Changing a minibinder against a bacterial transcriptional regulator

A phenylalanine juts from a helix of the target, a bacterial transcriptional regulator, into side chains from the first and third helices of a 69-residue minibinder. Every structure and binding change here is a computational prediction, not an observation.

Target sequence: MKTLTKAEEQVMHILWNLKEGVVKQVVDEFGDDKPAYTTVATVLNVLEKKGFVTHKKIGNTNLFSPAVSKTDYTKVQFSSLLKNYFNGSFPKMATFFAKENNLGIEELEEMLKMTENELNKEKND

Starting binder: SHERIARLIFYIYFAVKNRRLNRRLRERVLRVLRRLADRLEREDSEEARELRSAAEFLIDLIRERYRNQ

That phenylalanine is the target's F78. The binder's second helix lies along target L112, T115 and L119. Each design alters the binder and is compared with the reference, the best design so far.

Binder F57, in helix 3, rests against target T74, K75 and F78. Is binding predicted to be better or worse after F57Y?

Result: Better. Y57 keeps those neighbors, while binder R52 reaches target H13 and binder S53 reaches target T74. Tyrosine may suit this partly polar patch by adding a hydroxyl while preserving the ring. F57Y is kept.

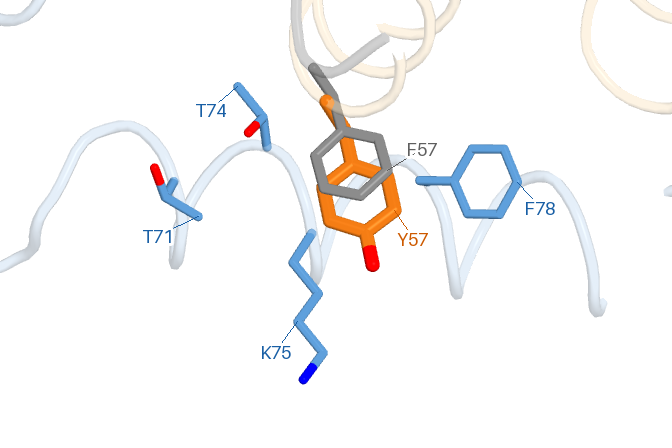
F57Y beside target T74, K75 and F78, with the old side chain gray, the new one orange and target residues blue. Throughout, dashed lines are the polar contacts of just the one model drawn; the discussion ignores those that don't recur across predictions.

Binder E50, in helix 3, only grazes target Q77, S80 and L81. Is E50K a predicted gain, loss or neutral change?

Result: A gain. K50 brushes target Q77, S80 and N84, and binder E56 now meets target K70. Lysine's long, flexible chain may suit this polar edge, though such light contacts explain little. E50K is kept.

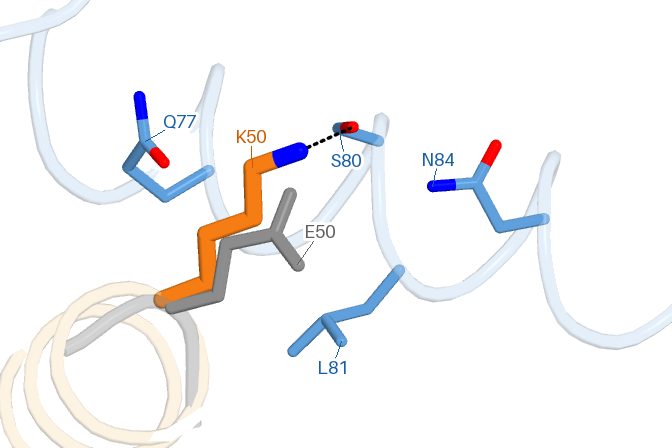
E50K with target Q77, S80, L81 and N84.

Binder I12 in helix 1 skims target L108, binder R39 in helix 2 contacts target L119 and forms a salt bridge with E122, and binder K50 sits at the polar edge. Would one expect I12V+R39K+K50Y to bind less well than the reference?

Result: Yes, far weaker binding is predicted. V12 and K39 keep their predecessors' contacts, and Y50 settles against target Q77 and S80. The contacts do not explain so large a drop, and no single change can be blamed. The reference stays.

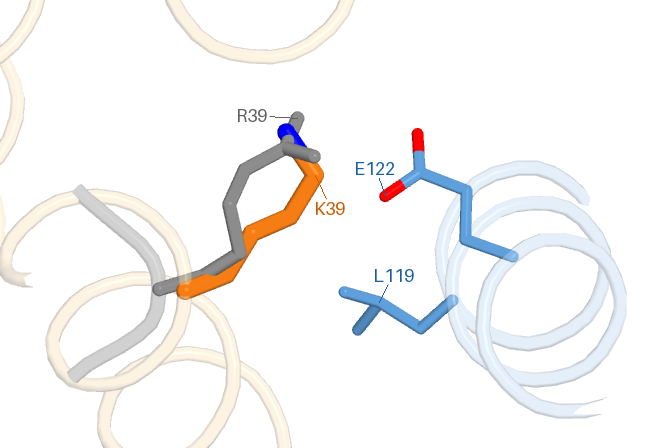
R39K with target L119 and E122.

Binder A54, in helix 3, lies against target F78. Would swapping the reference for A54S improve predicted binding?

Result: Yes, an improvement. S54 still touches F78, and binder K50 makes firmer contact with target Q77. Serine is small enough to fit beside the ring and may help settle the polar surroundings. A54S is kept.

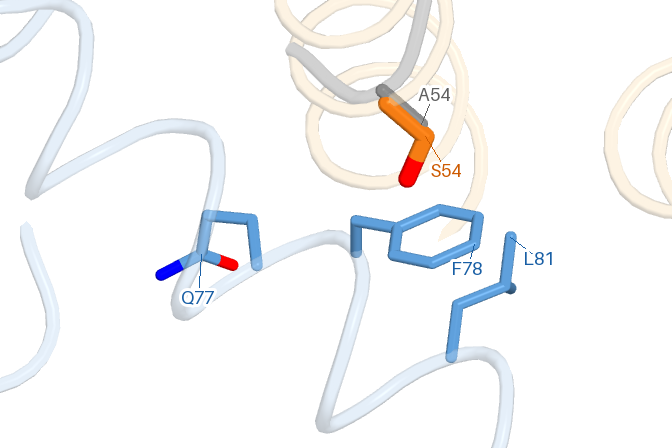
A54S with target Q77, F78 and L81.

In binder helix 1, E3 grazes target Y85 and R4 forms a salt bridge with target E118; binder loop residue E43 has no lasting partner. Is E3A+R4P+E43G modelled to bind more tightly or more loosely?

Result: Neither; it binds about as well. A3 and P4 lose touch with the target, and G43 skims target K6. Binder R7 loses its hydrogen bond to target Y85, though binder A6 now contacts that ring. The E118 bridge seems dispensable, unless new contacts compensate. The reference stays.

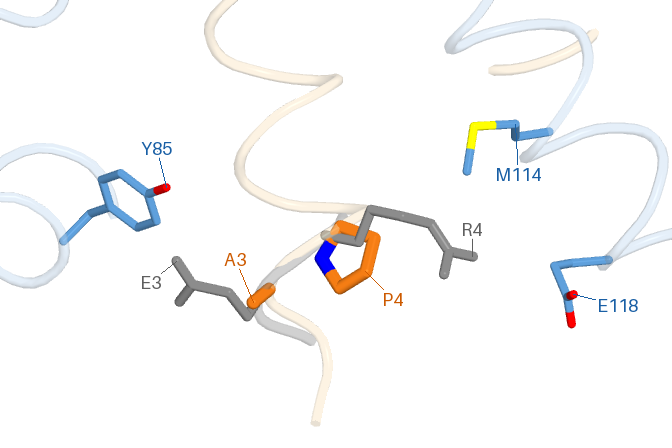
R4P and E3A with target Y85, M114 and E118.

Binder A6, in helix 1, makes no consistent target contact. Does A6I strengthen predicted binding?

Result: No, it stays about the same. The larger isoleucine reaches target L81 and Y85, while binder R4 trades close contact with target E118 for M114. Added hydrophobic contact here is apparently not enough alone, and the change is set aside.

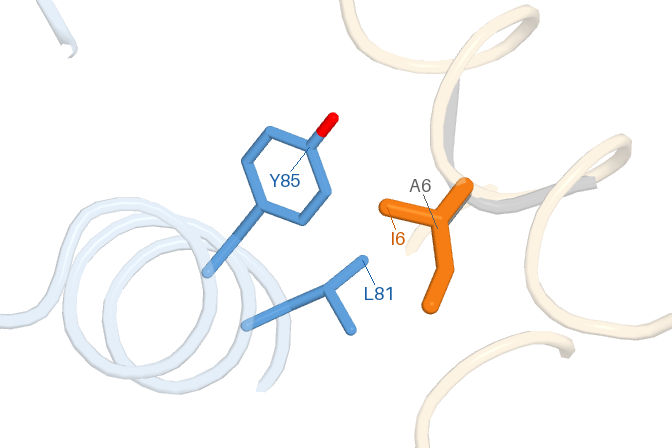
A6I with target L81 and Y85.

Binder loop residue D44 touches target K6. In binder helix 3, R52 leans on target H13 and E56 forms a salt bridge with target K70. Is binding predicted to be better or worse after D44Q+R52K+E56D?

Result: Worse, apparently. Q44 hydrogen-bonds to K6, but K52 only grazes H13 and D56 loses the bridge. Binder K50 also slips from target Q77 and L81. Helix 3 may sit more loosely, though the changes cannot be separated. The reference stays.

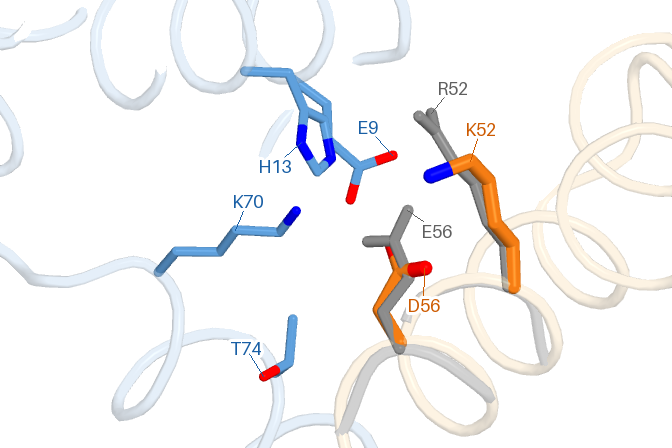
E56D and R52K with target E9, H13, K70 and T74.

Binder R4 pairs with target E118, and binder loop residue L21 skims target L108. Binder R28, in helix 2, touches target L112 and pairs with E116. Is R4N+L21F+R28D a predicted gain, loss or neutral change?

Result: Neutral. Both salt bridges go, but F21 lies firmly against L108, and binder R31 and R35 take over the pairing with E116. Neighboring arginines can apparently cover for R28. The reference stays.

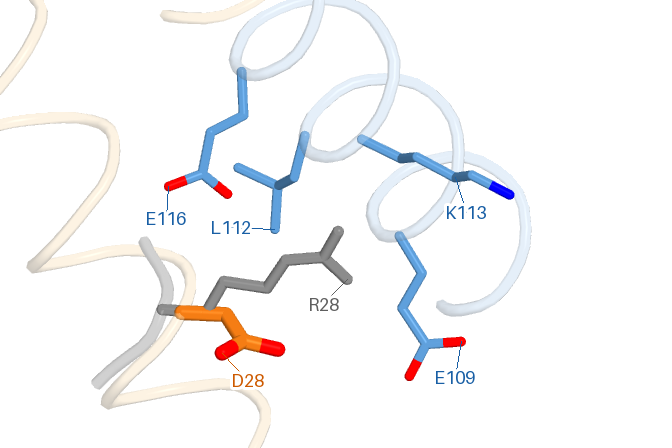
R28D with target E109, L112, K113 and E116.

Binder F10, in helix 1, nestles among target F78, L81, L82 and Y85. In binder helix 2, R28 meets target L112 and E116, and L36 meets target T115 and L119. Would one expect F10Y+R28Y+L36M to bind less well?

Result: Yes, weaker binding is predicted. Y10 hydrogen-bonds to the L81 backbone and reaches target F96 but loses F78. Y28 replaces the E116 salt bridge with a hydrogen bond, and M36 loses L119. A hydroxyl in a hydrophobic pocket could be costly, but any of these changes may contribute. The reference stays.

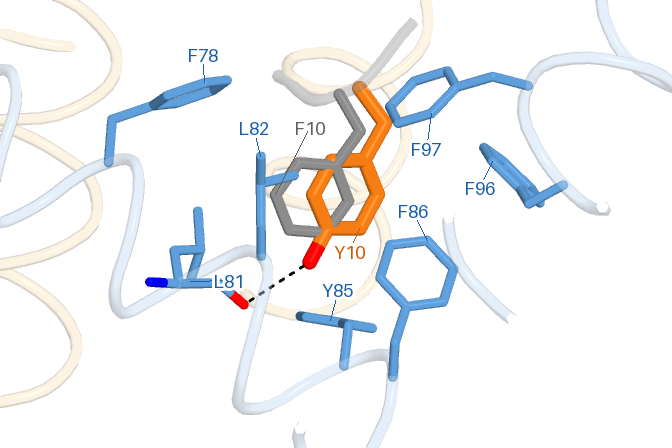
F10Y among target F78, L81, L82, Y85, F86, F96 and F97.

Binder Y11, in helix 1, spreads across target E100, L103, E107, L108 and M111. Would swapping the reference for Y11M improve predicted binding?

Result: No, it is a lateral move. M11 keeps E107, L108 and M111 but gives up E100 and L103. A flexible nonpolar chain seems able to stand in for the ring. The reference stays.

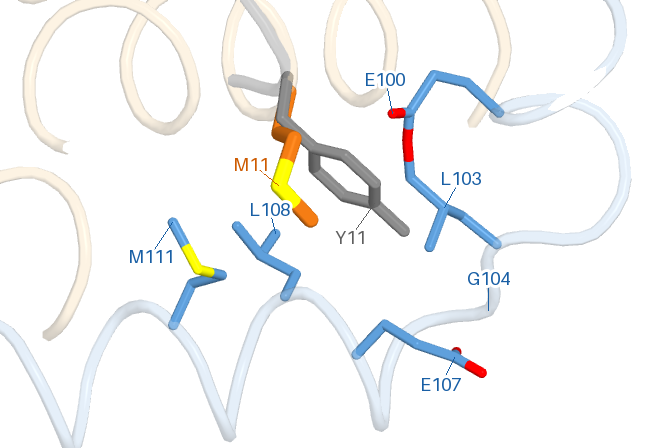
Y11M with target E100, L103, E107, L108 and M111.

Binder E56 forms helix 3's salt bridge with target K70. Is E56Y modelled to bind more tightly or more loosely?

Result: Neither; it binds about as well. Y56 lies against target K70 and H13, while binder R52 loses H13. The ring's contacts may offset the lost charge pair. The reference stays.

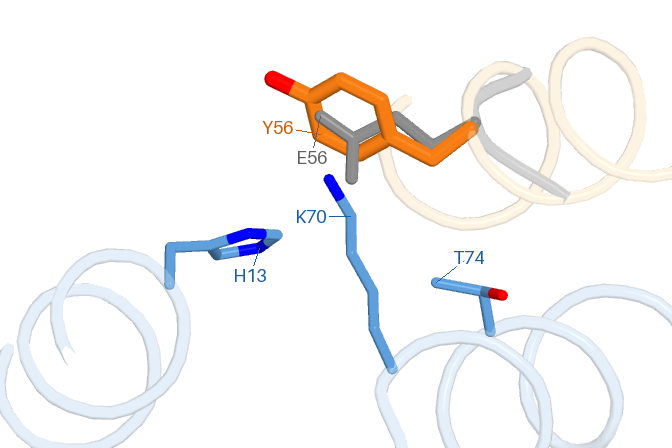
E56Y with target H13, K70 and T74.

Binder R7, in helix 1, hydrogen-bonds to target Y85, and binder L36 covers target T115 and L119. Binder K50 now touches target Q77 and L81 and hydrogen-bonds to S80. Does R7M+L36F+K50V strengthen predicted binding?

Result: No, binding gets weaker. M7 contacts target Y85 and F96, and F36 and V50 keep the old packing partners, but both hydrogen bonds disappear. Binder V32 loses T115 and binder R39 loses L119. Lost polar bonds or crowding by F36 could be responsible. The reference stays.

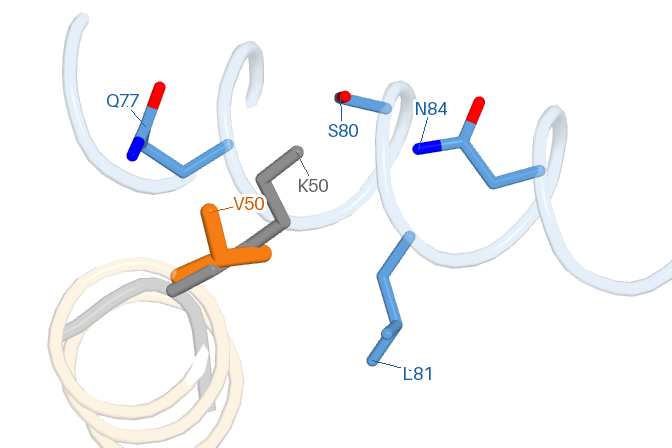
K50V with target Q77, S80, L81 and N84.

Binder R49, in helix 3, rests on target K6 and E9. Is binding predicted to be better or worse after R49K?

Result: Worse. K49 keeps E9 and hydrogen-bonds to the backbone of target L4, but leaves K6, and binder K50 loses target Q77 and L81. With the charge unchanged, arginine's broad, flat tip is probably what helps seat this stretch. The reference stays.

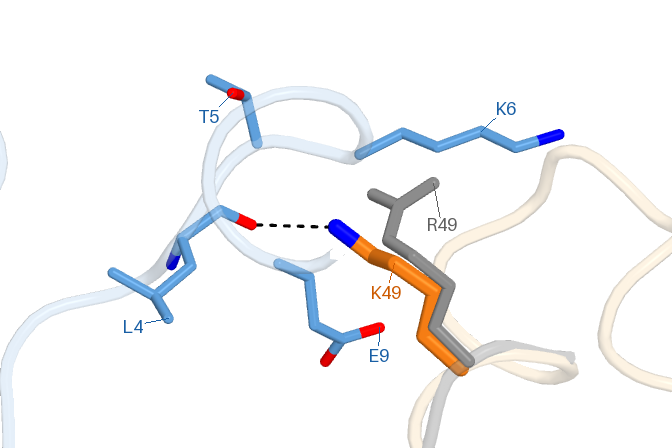
R49K with target L4, T5, K6 and E9.

Binder A6 has no regular partner, binder V29 in helix 2 touches target L112, and binder E56 pairs with target K70. Is A6I+V29I+E56D a predicted gain, loss or neutral change?

Result: A gain. I6 reaches target L81 and Y85, I29 stays on L112, and D56 touches K70 without the bridge. Binder R19 gains a hydrogen bond to the backbone of target L103. A6I alone was neutral and E56D appeared in a weaker design, so a snugger I29 is a plausible but unproven cause. All three are kept.

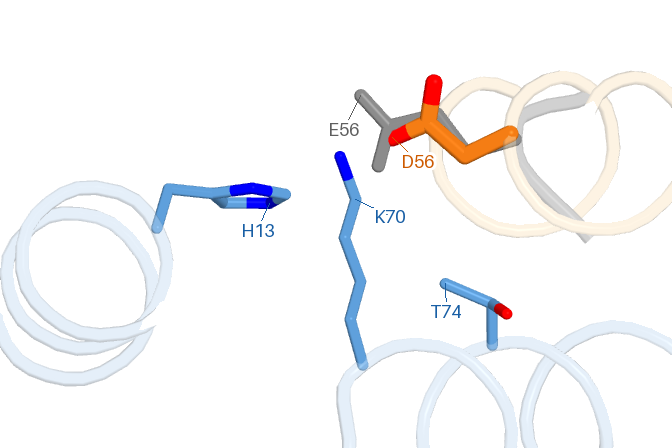
E56D with target H13, K70 and T74.

Binder Y11 now touches target F96, E100, L103 and M111 and hydrogen-bonds to E107. Binder R39 meets target L119 and E122, and binder L51, in helix 3, touches target L81. Would one expect Y11R+R39K+L51I to bind less well?

Result: No, better binding is predicted. R11 lies along target L103, L108 and M111 and forms a salt bridge with E100, while K39 and I51 keep the old partners. Arginine plausibly suits a hydrophobic patch with an acidic rim, though its contribution is not isolated. All three are kept, including R39K, earlier part of a far weaker design.

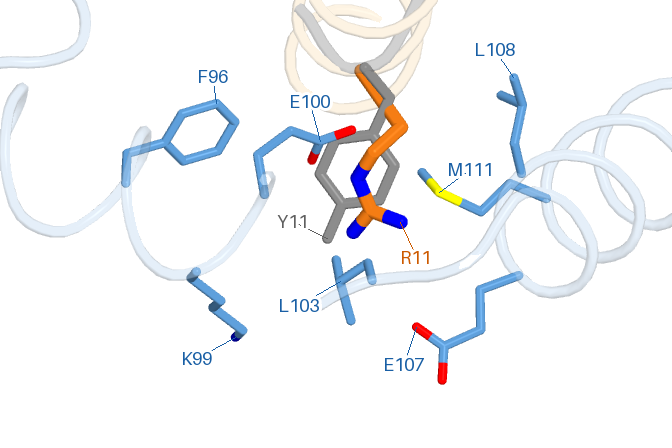
Y11R with target F96, E100, L103, E107, L108 and M111.

Binder Y13, in helix 1, lies against target F78. Would swapping the reference for Y13F improve predicted binding?

Result: No, it makes little difference. F13 keeps the same contact, suggesting that the hydroxyl adds little. The reference stays.

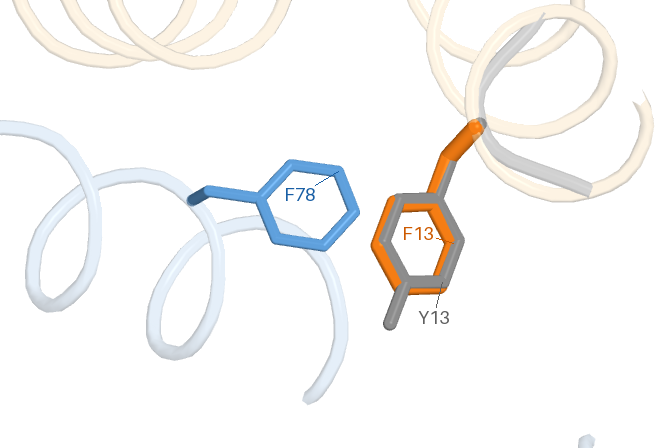
Y13F beside target F78.

The best design is A6I+Y11R+V29I+R39K+E50K+L51I+A54S+E56D+F57Y, predicted to bind far better than the start, with a confidently modelled interface.

Final binder: SHERIIRLIFRIYFAVKNRRLNRRLRERILRVLRRLADKLEREDSEEARKIRSSADYLIDLIRERYRNQ

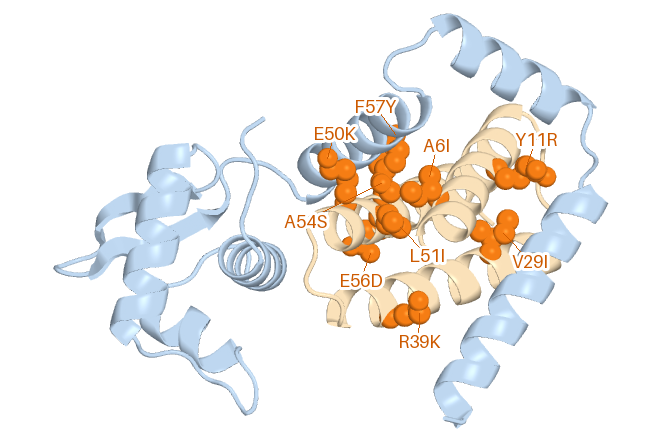
The final complex, with the target pale blue, the binder pale orange and side chains that differ from the start as orange spheres.

What does this target want? The predictions favor surrounding target F78 with binder I9, F10, an aromatic ring at 13, a small serine at 54 and tyrosine at 57. Aliphatic binder side chains cover the other hydrophobic surfaces: I6 and I51 on target L81, and L8, I29, V32 and L36 along target L112, T115 and L119.

At the edges, the predictions favor long, positive side chains: binder R11 by target E100, R49 by target E9 and K50 by target S80, with K39 preserving the bridge to target E122. Binder positions 4, 28 and 56 appear more forgiving. Avoid R49K, the only change predicted to weaken binding on its own. Be wary of tyrosine at 10, replacing leucine at 36, and tyrosine or valine at 50, remembering that each fared poorly only alongside other changes.